Mutating a nanobody against ribosome-binding factor A

Target, bacterial ribosome-binding factor A: MKAAGIRAVRVGDHIQREIAVLLMRRVRDPRVEGVTVTGVRVSADLRMARVFFSVMGGKEDIRRAQAGLDSARGFIRREMGHHLEMKYVPEIMFVHDASLEMGRHLEQLLDEIGRGGMPDD

Starting nanobody, numbered sequentially rather than by an antibody scheme: QVQLVETGGGLVQAGGSLRLSCAASGNISSFNAMGWYRQAPGKQRELVAAISSTGTTNYADSVQGRFTISRDNAKNAVYLQMNSLTPEDTAVYFCNALSGKGPGSDDDYEYWGQGTQVTVSS

The predicted pose of the binder on its target:
């Protein structure tokens, strides 16, 4: 089943804006420098929010960003909760945006096809 | 076509422990989040614990320190160790899993198990 309805989408958009501001202005952990929030998906019951992020670099940069975000999670949830008019503030889970990895994988596959000289037409 | 199957529920005395297990069937390579919710009679379903693919955990305040969530990414399985149980923990416990590679992914789905009853007697 698809993950979200209209209310979950609206809450997700609000959370995305709040977290982007917090990461820019309030979180001082150097591990989150250069992190971009690429989107937020909120569960149907509005109790959990997956906050997708990207960062330049490879696996080590992703692990570093993940650790910094996870360390700041409680602070970020508390600060954004000041602006939410909900009975419960969603729990936050930071998730790396693997969709950018798909773009690189596709480019690698296209290079392999050209290098092999064996098109599948 | 993905199914989540919970096991490990049952009846236990206050102060006791239970371990819930949940495994996914079907052709899904990974979940980026898994967790446990519970619903007591007459109450809304509430998040109990969640775990990301990297092992980051979140717990409801009412279970912090008593419950431990873990996962086995190779098996697409999640576990909940419940210690120091009280009658207030009596509920149906549901396994939950979330997929998707990014915020706009068409393969972003939310999966639920059928639930397993946990009953804590005084």
């Amino acid at each position: 089943m698809k993950a979200a309805g209209i209310r979950a989408v609206r809450v997700g958009d609000h959370i995305q804006r709040e977290i982007a501001v917090l990461l820019m202005r309030r979180v001082r952990d150097p591990r989150v420098e250069g992190v971009t929030v690429t989107g937020v998906r909120v569960s149907a019951d509005l109790r959990m929010a997956r906050v997708f992020f990207s960062v330049m670099g490879g696996k080590e940069d992703i692990r570093r960003a993940q650790a910094g975000l996870d360390s700041a999670r409680g602070f970020i949830r508390r600060e954004m909760g000041h602006h939410l008019e909900m009975k419960y503030v969603p729990e936050i889970m930071f998730v790396h945006d693997a969709s950018l990895e798909m773009g690189r994988h596709l480019e690698q596959l296209l290079d392999e096809i050209g290098r092999g000289g064996m098109p599948d037409d | 076509q993905v199914q989540l199957v919970e096991t490990g529920g049952g009846l236990v005395q206050a102060g006791g422990s239970l371990r819930l297990s949940c495994a996914a069937s079907g052709n899904i390579s990974s979940f980026n989040a898994m967790g446990w919710y519970r619903q007591a009679p007459g109450k809304q379903r509430e998040l109990v614990a969640a775990i990301s693919s990297t092992g980051t955990t979140n717990y409801a305040d009412s279970v912090q320190g008593r419950f431990t969530i873990s996962r086995d990414n190779a098996k697409n399985a999640v576990y909940l160790q419940m210690n120091s149980l009280t009658p207030e923990d009596t509920a149906v416990y549901f396994c939950n899993a979330l997929s998707g590679k990014g915020p706009g992914s068409d393969d972003d789905y939310e999966y639920w198990g059928q639930g397993t009853q946990v009953t804590v007697s005084s």

All structures and effects on binding were computed predictions, not measurements.

The first variant combined Tyr59Leu in CDR2 with Ser99Thr in CDR3. The binder's Tyr59 had grazed target Glu91, and its Ser99 backbone had hydrogen-bonded to target Arg50. Predicted binding was far worse than that of the running best, the starting design. The model could not place the variant reliably, and neither mutation could be singled out.

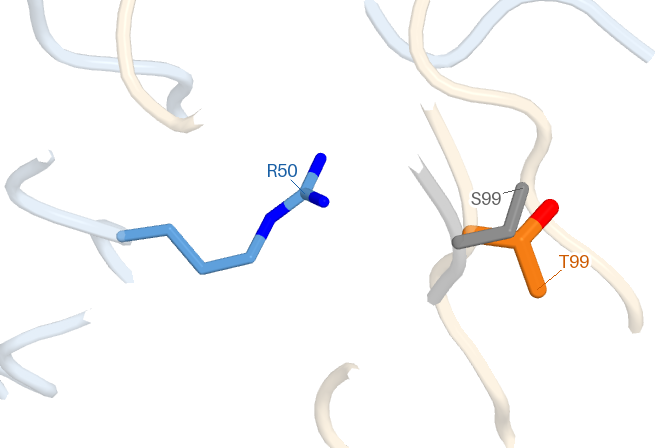
Ser99Thr near target Arg50, overlaid on the earlier pose, with the old side chain gray, the new one orange and target residues blue. Dashes in these pictures mark polar contacts in a single prediction; the text counts only contacts that most of the models share.

Next came Asn32Trp in CDR1 and Asp108Val in CDR3. Asn32 had hydrogen-bonded to target Arg50 and rested against Val95, while Asp108 had formed salt bridges with target Arg41 and Arg50. The modeled complex suggested that the pair greatly loosened binding. No dependable pose emerged, plausibly because both polar partners of Arg50 had become hydrophobic.

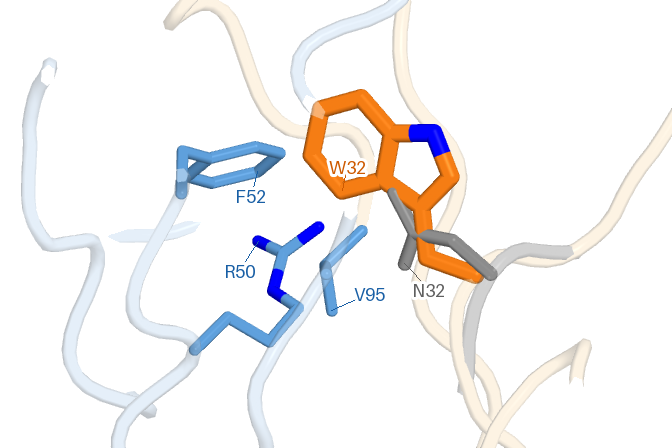
Asn32Trp overlaid on the earlier pose, with target Arg50, Phe52 and Val95.

Pro103Ile replaced a CDR3 proline that had lain against target Gly39 and Phe52. The binder bearing it underperformed the running best in the prediction. Its placement became uncertain. Isoleucine kept the hydrophobic character, so the proline's compact shape or its restraint of the loop may have mattered.

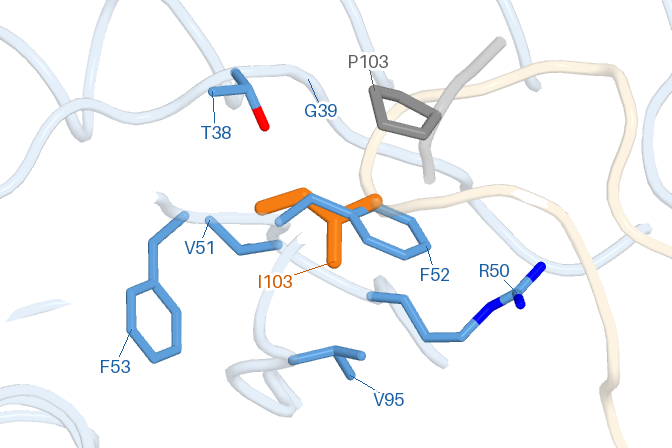
Pro103Ile overlaid on the earlier pose, near target Thr38, Gly39 and Phe52.

Leu98Ile and Asp106Tyr both altered CDR3, where Leu98 had leaned on target Arg50 and Asp106 had made no lasting contact. Predicted binding was severely impaired. The model settled on no arrangement. Branching closer to the backbone at 98 or a bulky ring at 106 could have disturbed the loop.

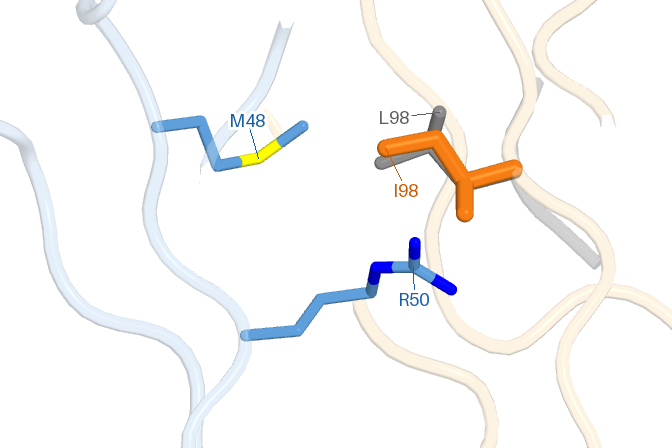
Leu98Ile overlaid on the earlier pose, with target Met48 and Arg50.

Asn32Ser and Leu98Pro changed two residues that had touched target Arg50, by a hydrogen bond and by packing, respectively. Swapping them in left a much weaker predicted binder. No trustworthy complex was found. Serine might have fallen short of the arginine, and proline might have distorted the start of CDR3.

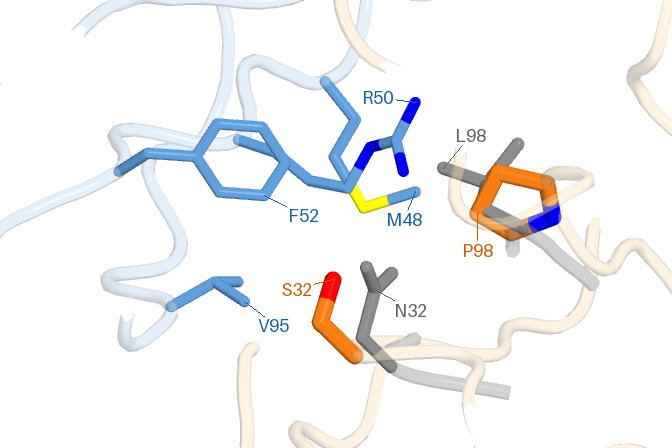
Asn32Ser and Leu98Pro overlaid on the earlier pose, near target Met48, Arg50 and Val95.

Ile51Tyr and Thr56Leu lay in CDR2. Ile51 had only brushed target Met93, whereas Thr56 had hydrogen-bonded to Asp70 on a target helix. Modeled binding strength seemed lower than for the running best. Tyr51 stayed marginal, Leu56 lay against target Asp70 and Arg73, and the binder's Asn32 gained packing with target Arg50. Leucine had no hydroxyl to offer the carboxylate, a possible cost, though Tyr51 could have contributed.

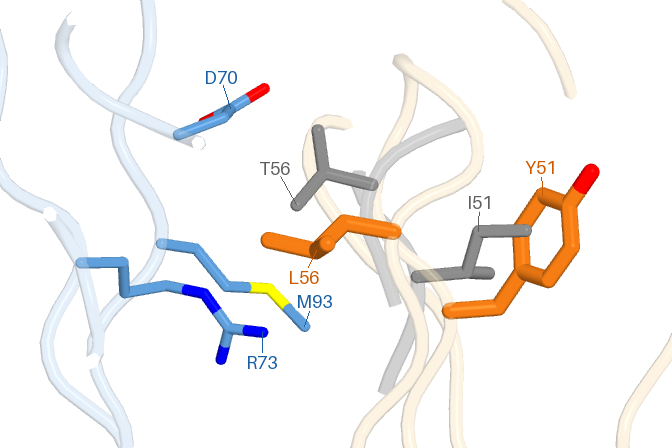
Thr56Leu and Ile51Tyr, with target Asp70, Arg73 and Met93.

Pro103Asn put a polar residue in place of the proline beside target Gly39 and Phe52. Predicted binding was worse than that of the running best. The pose was again unreliable. With both a hydrophobic and a polar replacement faring worse, the ring itself appeared important.

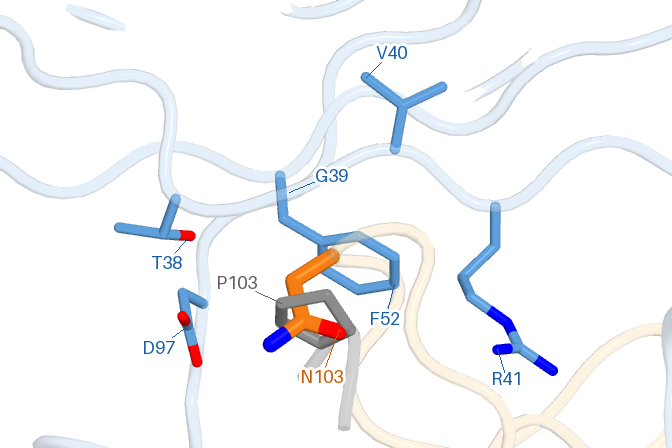
Pro103Asn overlaid on the earlier pose, near target Gly39, Arg41 and Phe52.

Gly102Arg came with Asp108Thr. The CDR3 glycine had skimmed target Phe52, Asp97 and Ser99, and Asp108 had paired with target Arg41 and Arg50. The model suggested a sharp loosening of binding. It gave no clear binding mode. Removing a negative charge and adding a positive one probably suited this arginine-bearing surface poorly.

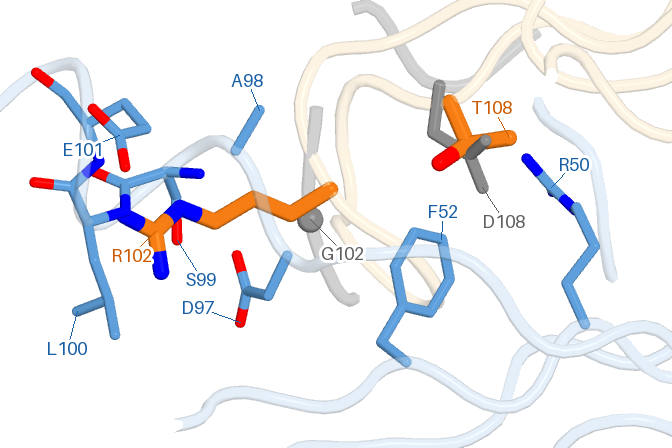
Gly102Arg and Asp108Thr overlaid on the earlier pose, near target Arg50, Phe52, Asp97 and Ser99.

Lys101Tyr and Tyr109Ala were tried together in CDR3. Lys101 had made backbone-to-backbone hydrogen bonds with target Ala98 and Ser99, and Tyr109 had rested on target Met1 and Lys2. This binder was predicted to underperform the running best by a wide margin. Its position was unresolved. Losing the ring at 109 may have removed support, but the mutations were not separated.

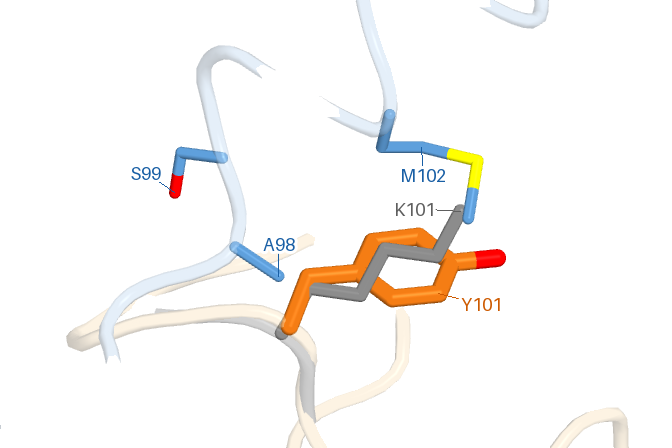
Lys101Tyr with target Ala98, Ser99 and Met102.

Ala33Ile enlarged a CDR1 residue that had touched target Met93. Predicted binding was greatly improved, and the variant became the running best. Ile33 kept Met93 and also reached target Arg50, although the binder's Tyr37 and Ser52 lost contact with target Asp45 and Met93, respectively. The larger hydrophobic side chain likely filled space over the target's strands that alanine had left open.

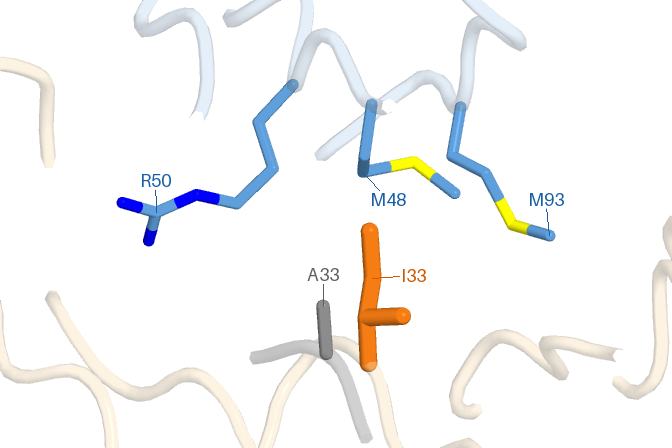
Ala33Ile with target Met48, Arg50 and Met93.

Asn58Gly in CDR2 and Ser99Tyr in CDR3 followed. In the running best, Asn58 had lain against target Glu91, and the binder's Ser99 backbone had bonded to target Arg50. Swapping them in left a stronger predicted binder, and both were carried forward. Gly58 and Tyr99 made only glancing contacts. However, Ile33 gained target Met48, Asn32 packed against target Arg50, and the framework's Leu47 moved from target Glu91 to Arg47. The gain may have come from this resettling rather than from either new residue's own contacts.

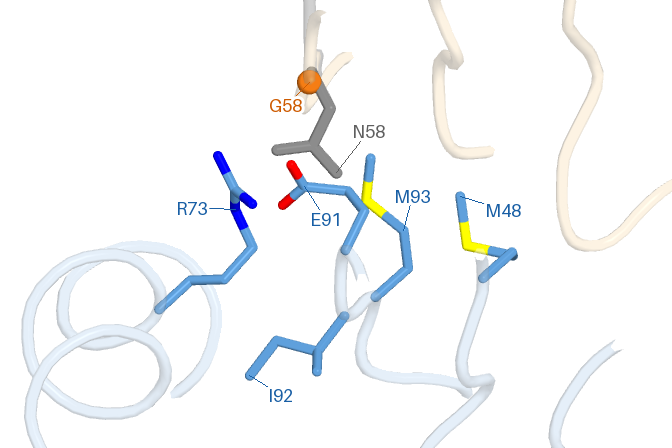
Asn58Gly near target Arg73, Glu91 and Met93.

Thr56Val was paired with Lys101Tyr. Thr56 had rested on target Arg73 and Met93, and Lys101 had bonded through its backbone to target Ala98 and Ser99. Computed binding strength seemed lower than for the running best. Val56 kept its neighbors and added target Asp70, while Tyr101 kept the backbone bonds and traded packing on target Ala98 for Met102. The binder's Pro103 lost a backbone hydrogen bond to target Arg41. As with leucine, a nonpolar residue at 56 may have sat poorly beside Asp70, though neither mutation was isolated.

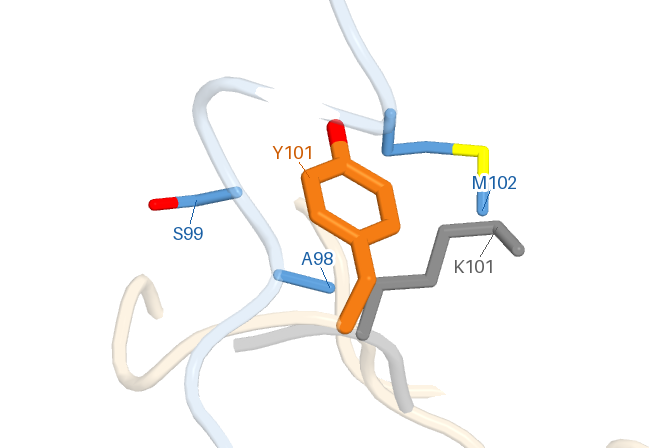
Lys101Tyr beside target Ala98, Ser99 and Met102.

Asp107Glu and Asp108Ser changed neighboring CDR3 acids. Asp107 had had no steady partner, whereas Asp108 had bridged target Arg41 and Arg50. Predicted binding was far worse than that of the running best. The model could not dock the variant with any certainty. Every variant lacking the charge at 108 had behaved this way, implicating the salt bridges, although each carried a second mutation.

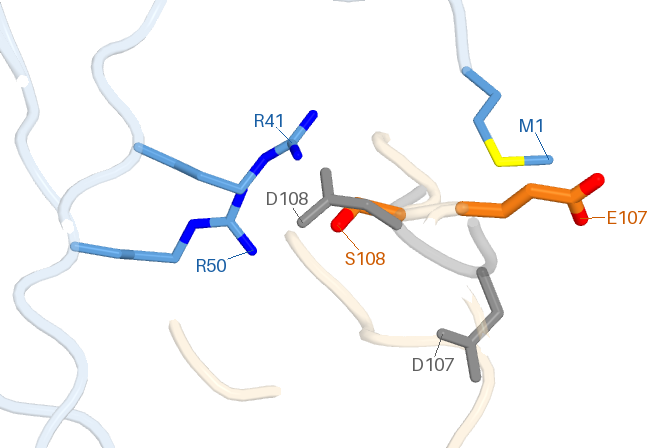
Asp108Ser and Asp107Glu overlaid on the earlier pose, with target Met1, Arg41 and Arg50.

Lys101Pro replaced the lysine that had both hydrogen-bonded to and packed against target Ala98 and Ser99. The modeled complex suggested much looser binding. Backbone bonding persisted but the packing vanished, as did that of Asn32 on target Arg50 and Asp108 on target Arg41. Proline, which is rigid and lacks an amide hydrogen, probably shifted the loop.

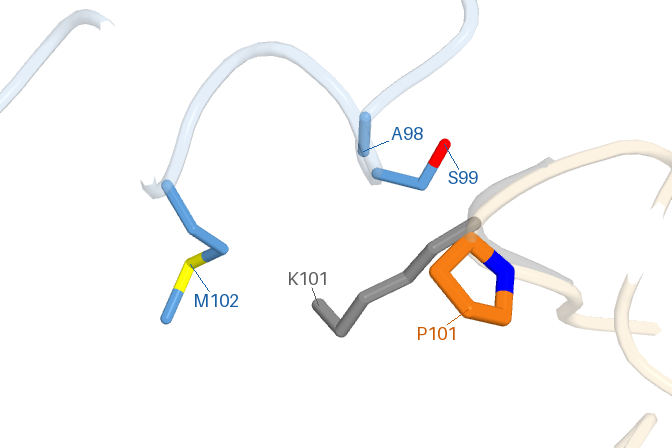
Lys101Pro with target Ala98, Ser99 and Met102.

Gly58Ser came with Asp107Glu. The glycine had scarcely reached target Glu91 and Met93, and Asp107 had made no steady contact. The binder bearing both outperformed the running best in the prediction and replaced it. Ser58 hydrogen-bonded to target Glu91, while Glu107 remained unengaged. The binder's Gly104 gained a backbone hydrogen bond to target Ser99, and Pro103 lost one to target Arg41. The hydroxyl meeting a carboxylate was the likeliest reason, though it was not tested alone. Glu107 appeared tolerable, pointing to Asp108Ser as the earlier liability.

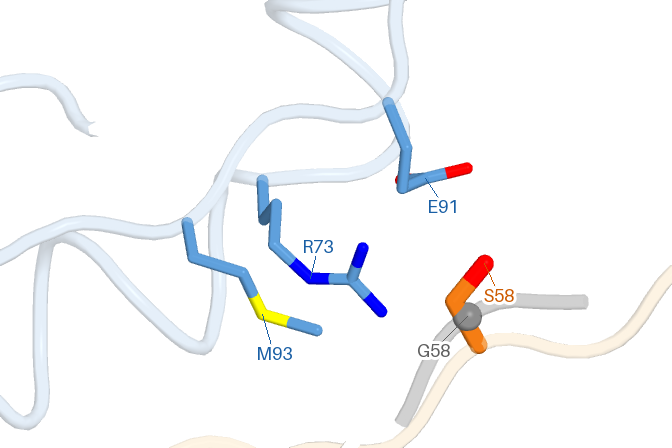
Gly58Ser with target Arg73, Glu91 and Met93.

Ser58Thr added a methyl group to the serine that had bonded to target Glu91. Predicted binding was preserved at about the same level, and serine was retained. Thr58 kept the hydrogen bond and also touched target Met93, suggesting that the hydroxyl mattered more than the extra packing.

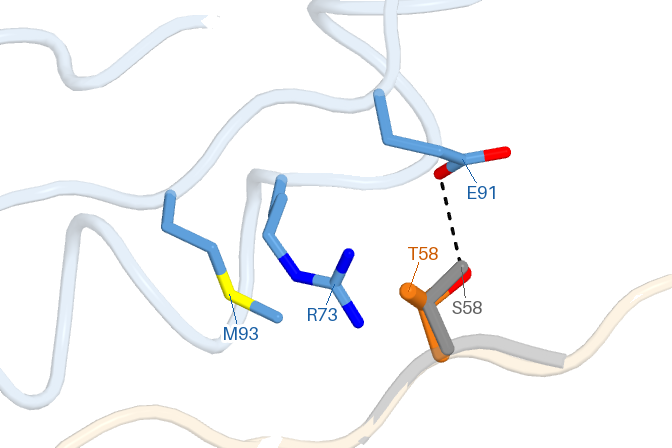
Ser58Thr with target Arg73, Glu91 and Met93.

Ile33Thr was combined with Gly102Arg. Ile33 had covered target Met48, Arg50 and Met93, and Gly102 had grazed target Arg41, Phe52, Asp97 and Ser99. Swapping them in left a far weaker predicted binder. No credible pose remained. Threonine may have covered the methionines poorly, and arginine may have crowded the loop.

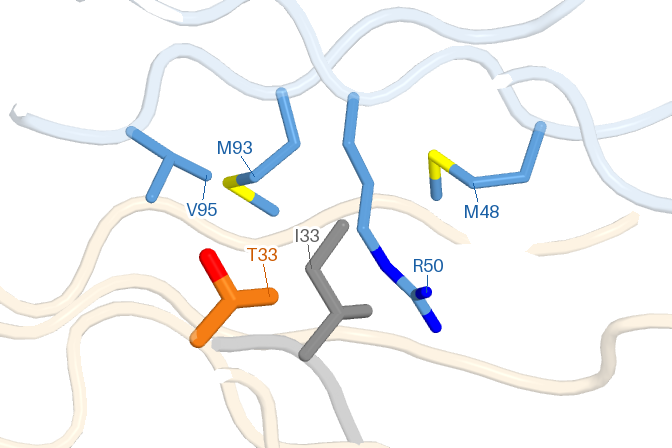
Ile33Thr overlaid on the earlier pose, near target Met48, Arg50 and Met93.

The best design overall carried Ala33Ile, Asn58Ser, Ser99Tyr and Asp107Glu, and was predicted to bind far better than the start, with a confidently modeled interface: QVQLVETGGGLVQAGGSLRLSCAASGNISSFNIMGWYRQAPGKQRELVAAISSTGTTSYADSVQGRFTISRDNAKNAVYLQMNSLTPEDTAVYFCNALYGKGPGSDEDYEYWGQGTQVTVSS

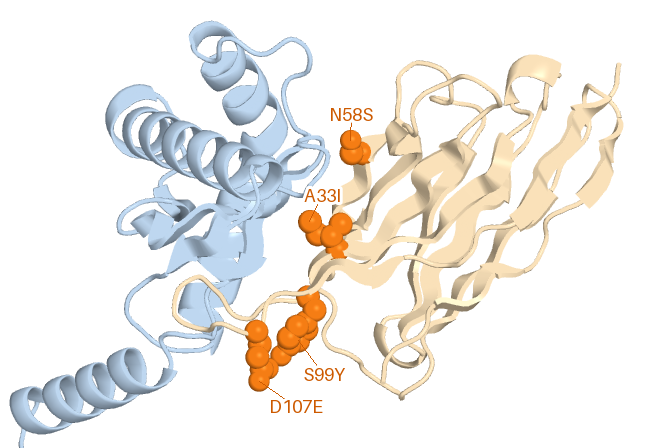
The final complex, with the target pale blue, the binder pale orange and side chains differing from the start as orange spheres.

The predictions favored a binder that combined hydrophobic cover with well-placed polar partners. Isoleucine at 33, over target Met48, Arg50 and Met93, gave the clearest gain. Target Arg50 was also met by Asn32, Leu98, the backbone at 99 and Asp108, whose negative charge reached target Arg41 too. In CDR2, small hydroxyl-bearing side chains suited the target's acids: threonines at 54 and 56 for Asp70, and serine or threonine at 58 for Glu91. In CDR3, the model preferred Lys101 along target Ala98 and Ser99, and Pro103 against target Phe52. It disfavored proline at 101 and both replacements at 103. On the weaker evidence of paired mutations, it also argued against a neutral residue at 108, arginine at 102, a nonpolar side chain at 56, and changes to Asn32 or Leu98.